# Substitutions in a nanobody designed against formate dehydrogenase

The starting design was a 121-residue nanobody (VHH) that could not be placed with confidence on its target, a formate dehydrogenase from Ornithinimicrobiaceae, or possibly one domain of it.

Target sequence: MGEDIARAMAHHPPQRAAEEIATHIRKFWDPRMRSSIVGRVEAGEPMDDLLRAGVQLYRQGEIDRAEVAEPSGG

Starting nanobody: QWQLVESGGGLVQAGGSLRLSCTASGFTRRPAFMGWYRQTAGNEREWVALILSGGTTLYADSVKGRFTISRDNAKNTVYLQMNSLKPEDTAVYYCTAIILNSRTLRATQYWGQGTPVTVSS

Backbone model:
């Protein structure tokens, strides 16, 4: 799924493809799938560059959300 | 307010090298992407290279192997080392910064004013 989005977006600005991948991971992947793909990126495993960019955007978005103090916890 | 300050453009002979730099300041969050697009007269801007804060680099096929993008996260500065320049690389090079909204994962793209690069035959 993530790699399919990257392939379909190959003719468009790469940042848009990475955003779509990150959004897809956040919305549709379960926590174990998310942890697994983040772990693969951190380990330096080979993968498609757009997929890697999307996973890094997803991860950065989660870090940034956790750093924001929110009363309700969301 | 926010700024993107580009430098390093100029005139160079084919086969030569230039190094562009761009510093982002005044943004409320660190850019998720920084990099360059370029534009020739009468055409839309085309992407050249992007780098994420995590270090992943993305290159247009036309520049792979010749251009190298790097980033100094502490200074919010990105560099484009352009080697083996060709007349076809002649363009105005625009720095771009892309800020991520962490809640929506949507991003806003900001542009510098451009730095001209001319590669003569």
């Amino acid at each position: 799924m993530g790699e399919d989005i990257a392939r379909a977006m190959a003719h468009h600005p790469p940042q848009r493809a990475a955003e779509e991948i990150a959004t897809h991971i956040r919305k549709f992947w379960d926590p174990r799938m998310r942890s697994s793909i983040v772990g693969r990126v951190e380990a330096g495993e080979p993968m498609d560059d757009l997929l890697r960019a999307g996973v890094q955007l997803y991860r950065q978005g989660e870090i940034d959300r956790a750093e924001v103090a929110e009363p309700s916890g969301g | 307010q926010w700024q993107l300050v580009e430098s390093g453009g100029g005139l160079v002979q084919a086969g030569g090298s230039l190094r562009l730099s761009c510093t982002a300041s005044g943004f409320t969050r660190r850019p998720a992407f920084m990099g360059w697009y370029r534009q020739t007269a009468g055409n839309e801007r085309e992407w050249v290279a992007l780098i994420l804060s995590g270090g992943t680099t993305l290159y247009a096929d036309s520049v792979k192997g010749r251009f190298t993008i790097s980033r100094d996260n502490a200074k919010n500065t990105v560099y484009l080392q352009m080697n083996s320049l060709k007349p076809e690389d002649t363009a105005v090079y625009y720095c771009t910064a892309i800020i991520l909204n962490s809640r929506t994962l949507r991003a806003t793209q900001y542009w510098g004013q451009g730095t001209p690069v001319t590669v003569s035959s």

Every structure and binding outcome here was computed, and nothing was measured. Residues are numbered sequentially along each chain, not by an antibody scheme. Each mutant was built from, and compared with, the best design at that point, called the incumbent.

## 1. p.Gln109Asn

This substitution shortened a CDR3 amide side chain by one methylene. Without a reliable starting pose, Gln109 had no assignable partners. The change left the nanobody a far stronger predicted binder, and the mutant became the incumbent.

Asn109 hydrogen-bonded to target Gln15 in a now well-defined complex. The shorter side chain probably held its amide at a more suitable distance, with less flexibility to lose.

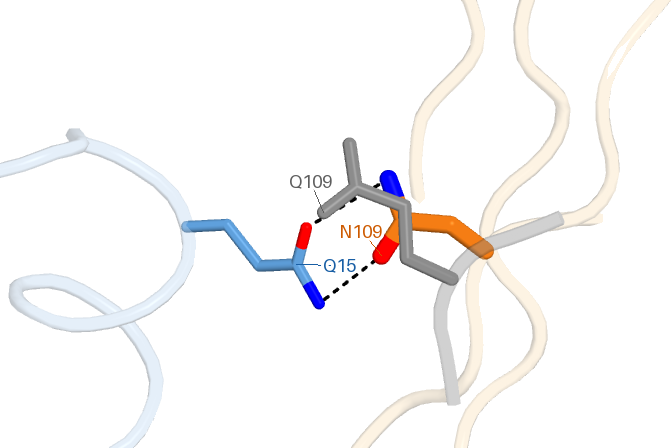
Close-up of p.Gln109Asn beside target Gln15, with the old side chain gray, the new one orange and the target blue. Throughout, dashed lines are the polar contacts of just the one model drawn; the text goes by what most predictions agree on, which may be fewer bonds.

## 2. p.Gly54Asp

In CDR2, Gly54 had hydrogen-bonded to target Gln56 through its backbone. With aspartate there, the computed binding call was about unchanged, and the incumbent stayed.

Asp54 lay against target Gln56 and hydrogen-bonded to it. Binder Leu52 also gained contact with that glutamine, but binder Thr56 lost its bond to it, so the gains and the loss may have cancelled.

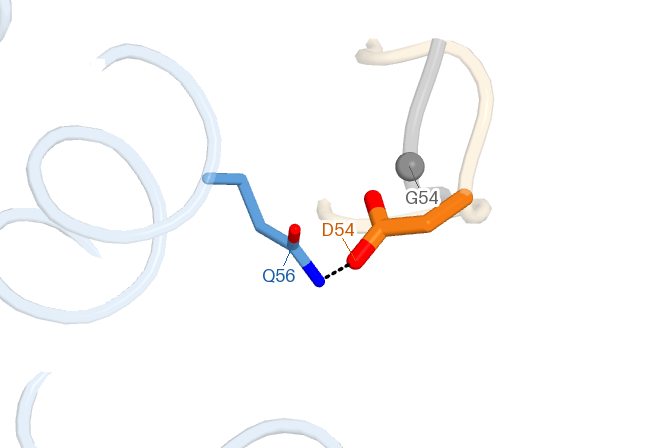
The p.Gly54Asp substitution beside target Gln56.

## 3. p.Ser102Ala, p.Ala107Leu and p.Asn109Gln

Three CDR3 residues changed together. Ser102 had rested against target Gly61, Asp64 and Arg65, with a backbone hydrogen bond to target Arg26. The Ala107 backbone had bonded to target Gln15 and Glu19, and Asn109 to that same Gln15. The mutant's predicted grip was far looser than before, and it was discarded.

No dependable pose remained. Restoring the original Gln109 was the natural suspect, although this mutant alone could not separate the three changes.

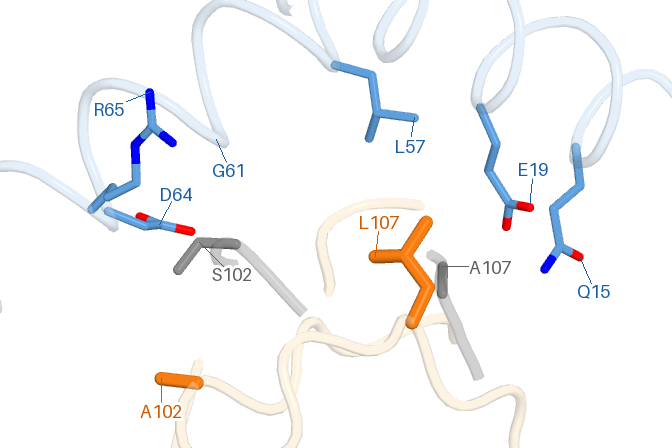
The p.Ser102Ala and p.Ala107Leu substitutions laid onto the earlier pose, with target Gln15, Glu19, Leu57, Gly61, Asp64 and Arg65.

## 4. p.Ala107Leu

Ala107, with its backbone bonds to target Gln15 and Glu19, was next replaced on its own. Leucine was predicted to make the nanobody a tighter binder, and it was carried forward.

Leu107 kept the backbone bond to target Glu19 and nestled against target Gln15, Glu19 and Leu57. It probably covered nonpolar surface that alanine could not reach, including the methylene stems of the two polar residues.

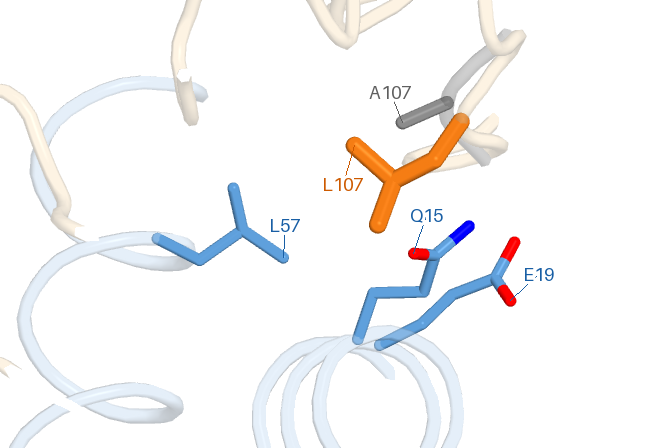
The p.Ala107Leu substitution among target Gln15, Glu19 and Leu57.

## 5. p.Asn109Gln

Binder Asn109, hydrogen-bonded to target Gln15, went back to glutamine with nothing else altered. This left a far weaker predicted binder, so asparagine stayed.

The nanobody again lacked a settled position, even with Leu107 present. Because both side chains end in an amide, length and geometry were the likely issue. This reversion could also have been enough to explain mutant 3.

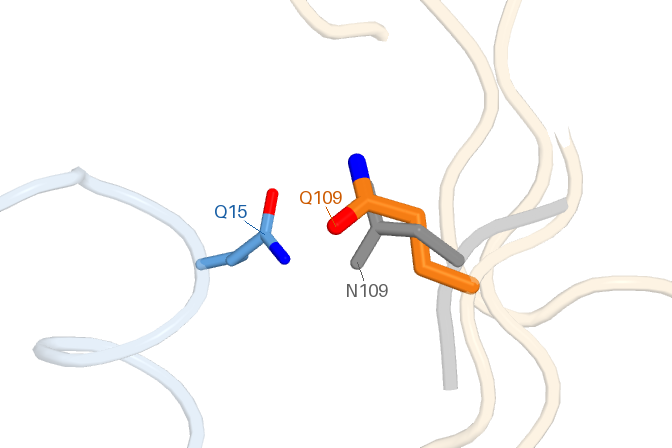
The p.Asn109Gln substitution laid onto the earlier pose beside target Gln15.

## 6. p.Gly55Ser, p.Leu58Met and p.Leu105Thr

In CDR2, Gly55 had grazed target Gln56, and Leu58 had contacted target Pro14, Asp49 and Leu50. In CDR3, Leu105 had leaned on target Ala22 and Arg26. Modelled binding was greatly weakened relative to the incumbent, and none of the substitutions was kept.

Ser55 made no lasting contact, while Met58 met target Pro14, Leu50 and Ala53. Thr105 hydrogen-bonded to target Thr23 and still touched Arg26, but left Ala22. Despite some gains elsewhere, binder Ser102 and Arg103 both lost their backbone bonds to target Arg26. A disturbed CDR3 was a plausible cause, though no substitution was isolated.

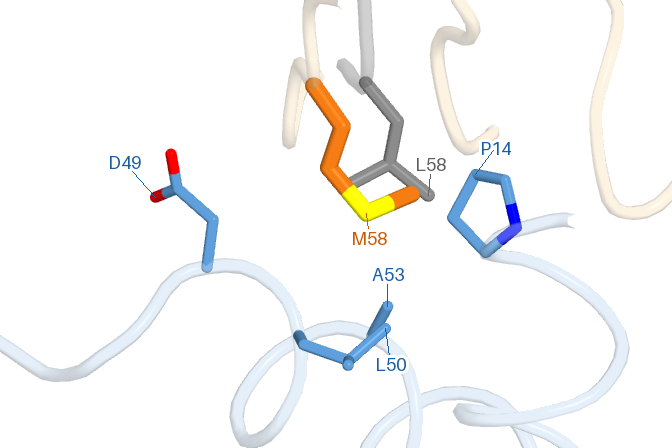
The p.Leu58Met substitution with target Pro14, Asp49, Leu50 and Ala53.

## 7. p.Ala32Asn

Ala32 in CDR1 had only brushed target Leu57. The asparagine mutant's computed grip was about as tight as before, and the incumbent remained.

Asn32 skimmed target Leu57 and Gln60 without forming a hydrogen bond. The position seemed too peripheral for this change to matter.

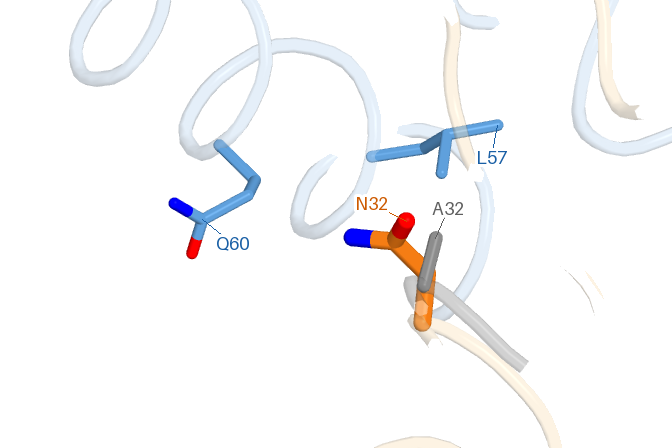
The p.Ala32Asn substitution near target Leu57 and Gln60.

## 8. p.Gly54Asp

Aspartate again replaced binder Gly54, whose backbone bonded to target Gln56, this time with Leu107 in place. The nanobody was predicted to be neither appreciably tighter nor looser, so glycine stayed.

Asp54 again touched and hydrogen-bonded to target Gln56 as binder Thr56 lost its own bond there. Binder Phe33 also lost contact with target Gln15. It looked like another even trade.

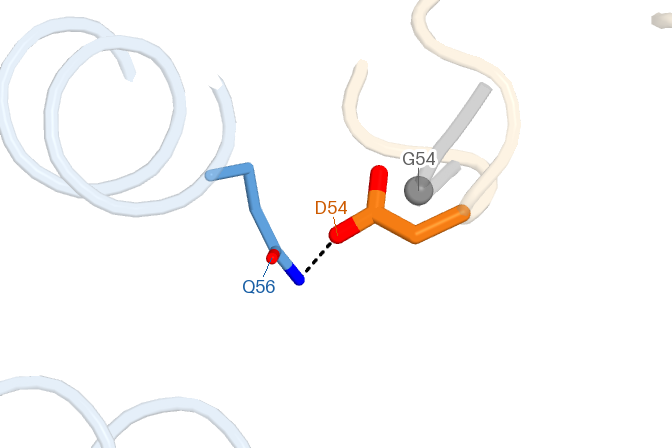
Close-up of p.Gly54Asp with target Gln56.

## 9. p.Phe33His

The ring of Phe33 in CDR1 had sat against target Gln15 and Leu57. Histidine left the nanobody a far weaker binder in the prediction and was rejected.

No trustworthy pose emerged, so there were no new contacts to inspect. A smaller, more polar ring may have been a poor partner for the target's leucine, since burying histidine is costly unless its nitrogens find hydrogen bonds.

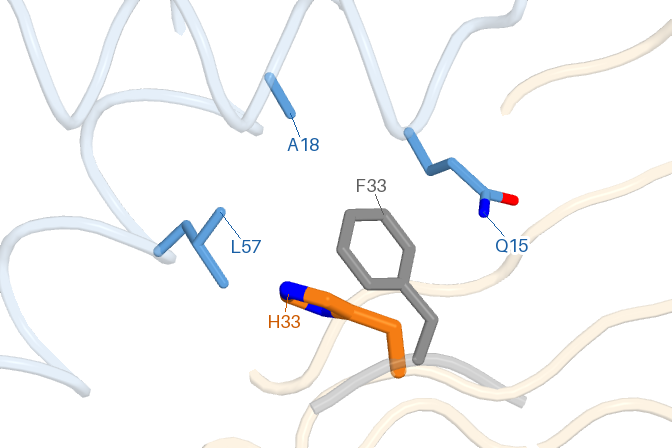
The p.Phe33His substitution laid onto the earlier pose, with target Gln15, Ala18 and Leu57.

## 10. p.Gly54Leu, p.Thr56Ser and p.Ser102Ala

Binder Gly54 and Thr56 had both hydrogen-bonded to target Gln56, with Thr56 also touching target Arg52 and Ala53. Binder Ser102 had contacted target Gly61, Asp64 and Arg65, its backbone bonded to Arg26. The computed binding call improved, and all three substitutions entered the incumbent.

Leu54 kept the backbone bond and spread across target Gln56, Arg59 and Gln60. Ser56 touched target Ala53 and bonded to Gln56 through both backbone and side chain, while Ala102 preserved its predecessor's contacts. Binder Leu50 and Leu52 gained packing on target Gln15 and Leu57 respectively, and binder Ser53 bonded to target Gln60. CDR2 had probably seated more closely, but the credit belonged to the set.

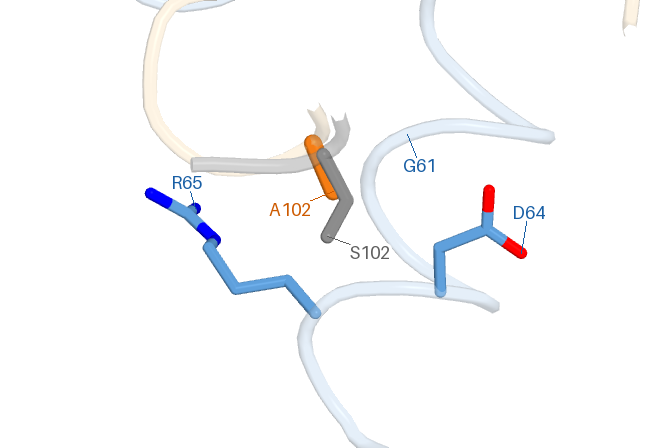
The p.Ser102Ala substitution with target Gly61, Asp64 and Arg65.

## 11. p.Arg29Glu, p.Leu54Asp and p.Ser56Thr

Arg29 in CDR1 had formed a salt bridge with target Glu67. Binder Leu54 had covered target Gln56, Arg59 and Gln60, and binder Ser56 had engaged target Ala53 and Gln56. The mutant's expected grip was looser than before, and it was dropped.

Glu29, now matching its former partner's charge, found no stable contact. Asp54 reached only target Gln56, and Thr56 only target Arg52. The contacts just gained by binder Leu50, Leu52 and Ser53 also vanished. Any of these losses could have contributed.

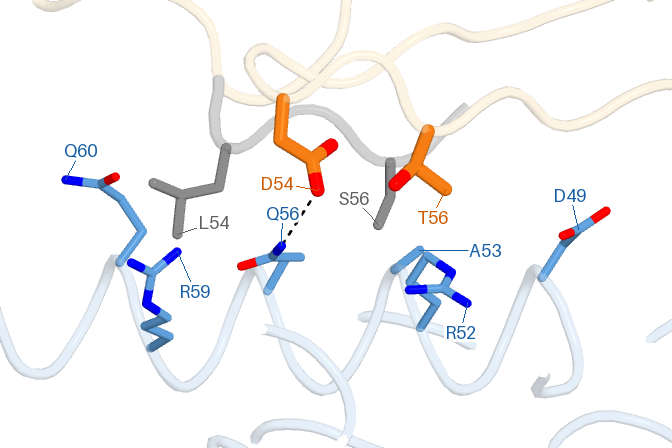
The p.Leu54Asp and p.Ser56Thr substitutions with target Arg52, Ala53, Gln56, Arg59 and Gln60.

## 12. p.Leu107Asn

Binder Leu107, lying against target Gln15, Glu19 and Leu57, was exchanged for a polar residue of similar size. Asparagine was predicted to make the nanobody a much looser binder, so leucine stayed.

Asn107 hydrogen-bonded to target Glu19 and the backbone of target Gln15, but packed only against Glu19. Binder Leu50 also lost target Gln15. The added hydrogen bonds apparently could not repay the lost nonpolar burial.

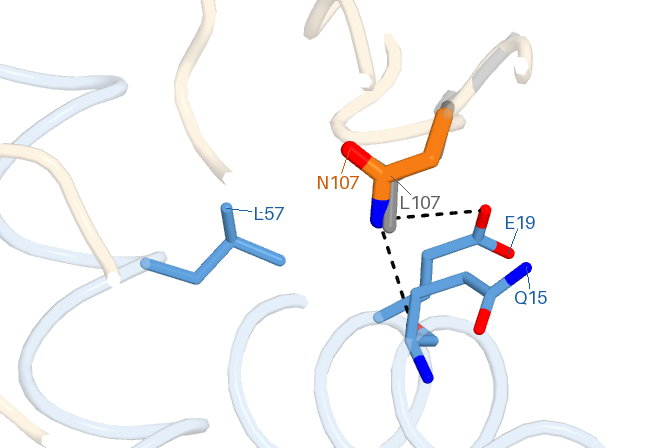
The p.Leu107Asn substitution among target Gln15, Glu19 and Leu57.

## 13. p.Arg29Phe, p.Ser56Thr and p.Arg106Pro

Binder Arg29 and Arg106 had formed salt bridges with target Glu67 and Glu19 respectively, while binder Ser56 had met target Ala53 and Gln56. Replacing all three left a far weaker predicted binder, which was set aside.

The nanobody adopted a different pose. Phe29 had no consistent partner, Thr56 contacted target Arg16 and Glu20, and Pro106 grazed target Gly2. Losing both salt bridges, perhaps along with proline's backbone constraint, may have undone the earlier arrangement.

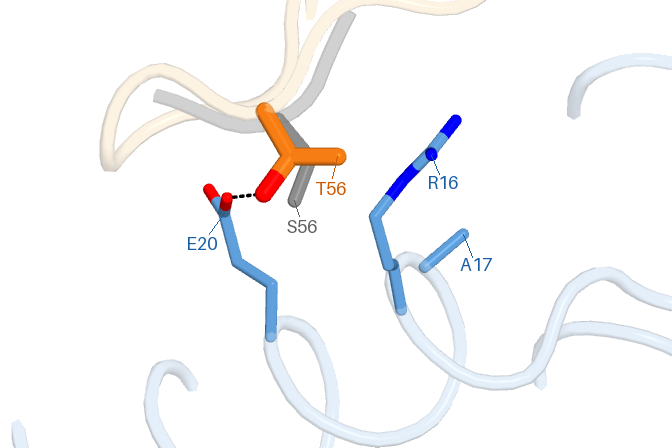
The p.Ser56Thr substitution with target Arg16, Ala17 and Glu20, the old binder laid onto the new pose.

## 14. p.Ser56Asn

Binder Ser56 had touched target Ala53 and held target Gln56 by backbone and side chain. With asparagine, computed binding weakened relative to the incumbent, and serine stayed.

Asn56 still hydrogen-bonded to target Gln56 but lost the backbone bond and leaned on target Arg52. Binder Leu54 lost its backbone bond too, and binder Leu50 and Leu52 lost packing. The larger side chain probably nudged CDR2 out of its close fit.

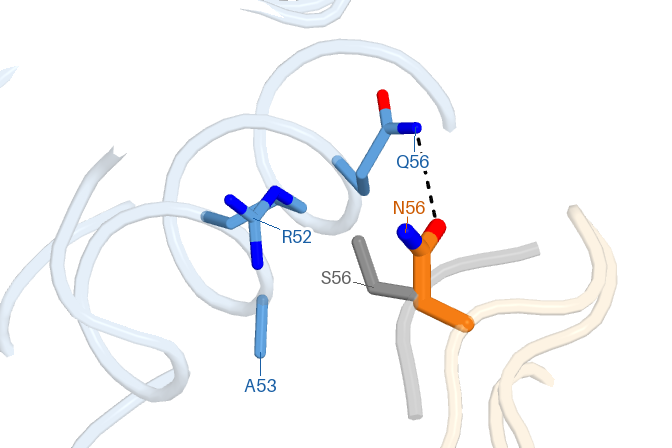
The p.Ser56Asn substitution with target Arg52, Ala53 and Gln56.

## 15. p.Leu54Gly

Binder Leu54, spanning target Gln56, Arg59 and Gln60, reverted to glycine. The mutant's modelled grip was looser than before, and leucine was retained.

Gly54 made only glancing contact with target Gln56. Backbone bonds from binder Gly55 to target Gln56 and from binder Leu107 to target Glu19 disappeared. This isolated a contribution from Leu54, which likely both covered the target helix and steadied the loop.

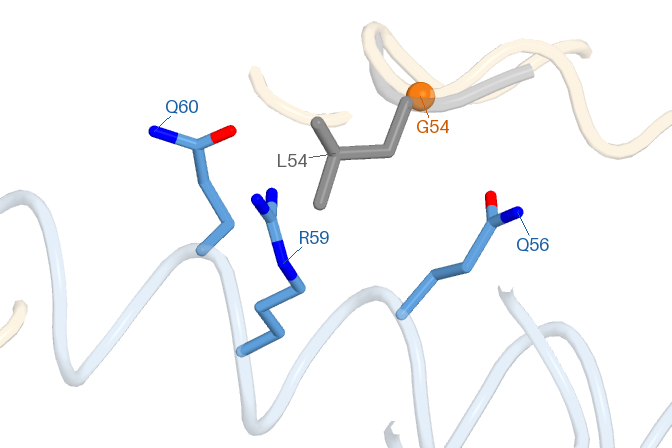
The p.Leu54Gly substitution with target Gln56, Arg59 and Gln60.

## 16. p.Leu100Ile, p.Arg103Lys and p.Tyr110Asn

In CDR3, Leu100 had pressed against target Leu57 and Gln60, the Arg103 backbone had bonded to target Arg26, and Tyr110 had lacked a regular target partner. Together the substitutions were predicted to give a much looser binder, and the incumbent stood.

The pose changed, with Ile100 against target Trp29 and Leu51 and the Lys103 backbone bonded to target Arg40. Asn110 remained unengaged. Two of the changes looked conservative, yet the set may have reshaped CDR3. The contacts did not single out a cause.

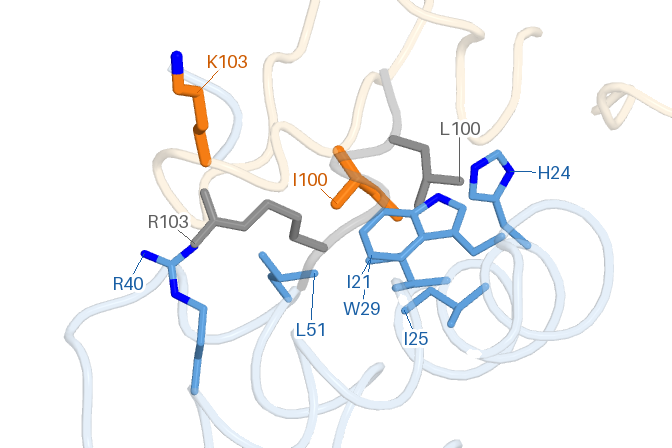
The p.Leu100Ile and p.Arg103Lys substitutions with target Trp29, Arg40 and Leu51, the old binder laid onto the new pose.

## 17. p.Ser56Leu

Binder Ser56, beside target Ala53 and bonded to target Gln56, was swapped for a bulky nonpolar residue. Leucine left the nanobody a weaker predicted binder and was not kept.

Leu56 rested on target Arg52 and Ala53 but made no bond to Gln56. Binder Leu54 and Gly55 also lost their backbone bonds to that glutamine, and binder Leu52 left target Leu57. As with asparagine, extra bulk seemed to disrupt the neighbouring contacts.

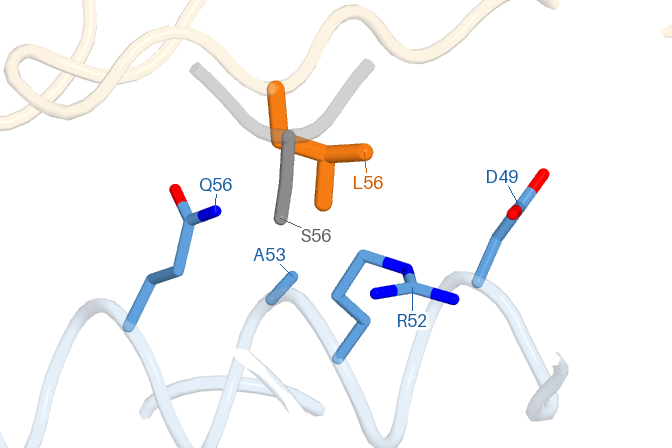
The p.Ser56Leu substitution with target Asp49, Arg52, Ala53 and Gln56.

## 18. p.Leu50Phe, p.Ser56Gln and p.Tyr110Ala

On the binder, Leu50 had touched target Gln15, Ser56 had engaged target Ala53 and Gln56, and Tyr110 had made no persistent target contact. The computed binding call was greatly weakened, and the incumbent was kept.

The mutant could not be placed reliably. Two enlarged CDR2 side chains may have crowded the interface, or Tyr110 may have supported the nanobody's own structure, but these possibilities were not separated.

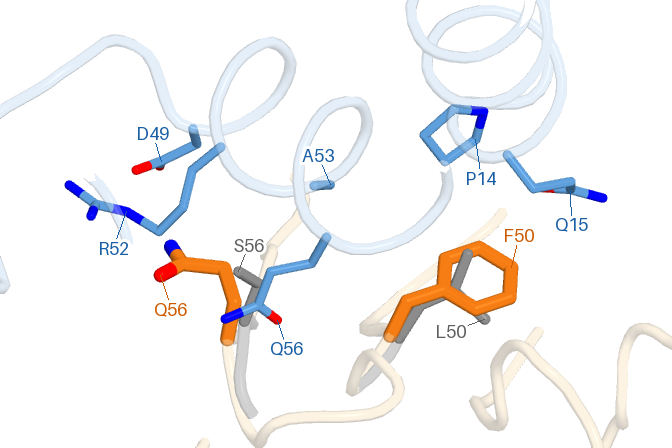
The p.Ser56Gln and p.Leu50Phe substitutions laid onto the earlier pose, with target Pro14, Gln15, Asp49, Arg52, Ala53 and Gln56.

## The best design and what the predictions favored

Mutant 10 was the best overall, with a confident modelled interface and far better predicted binding than the start. It carried p.Gly54Leu, p.Thr56Ser, p.Ser102Ala, p.Ala107Leu and p.Gln109Asn.

Final nanobody: QWQLVESGGGLVQAGGSLRLSCTASGFTRRPAFMGWYRQTAGNEREWVALILSLGSTLYADSVKGRFTISRDNAKNTVYLQMNSLKPEDTAVYYCTAIILNARTLRLTNYWGQGTPVTVSS

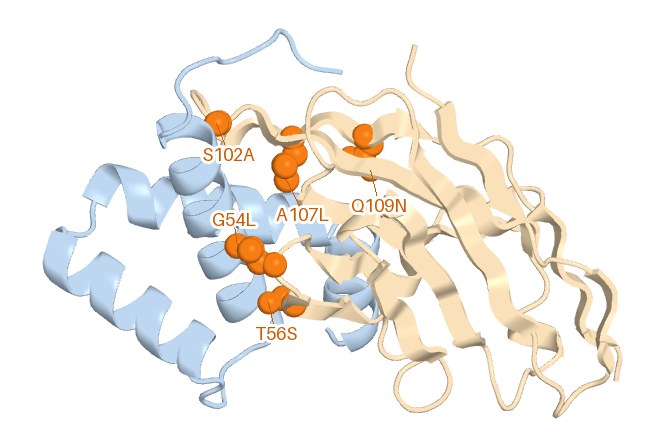
The whole final complex, with the target pale blue, the binder pale orange and side chains that differ from the start as orange spheres.

On this mostly helical site, the predictions favored a close fit around target Gln15 and Leu57. That meant a short amide at binder position 109 for hydrogen bonding, with Phe33 and Leu107 supplying nonpolar packing. Around target Gln56, they favored leucine at binder position 54 and a small serine at 56, which together appeared to support CDR2's backbone hydrogen bonds.

The favored design also had salt bridges from binder Arg29 and Arg106 to target Glu67 and Glu19, and CDR3 backbone bonds to target Arg26. These looked worth preserving, although the residues involved only changed in combinations. Ala102 had no demonstrated benefit of its own.

The predictions argued against glutamine at binder position 109, histidine at 33, asparagine at 107, glycine at 54, and larger residues such as asparagine or leucine at 56. They favored added nonpolar contact where it left the surrounding hydrogen bonds largely intact, and did not reward new polar contacts gained at the expense of existing packing.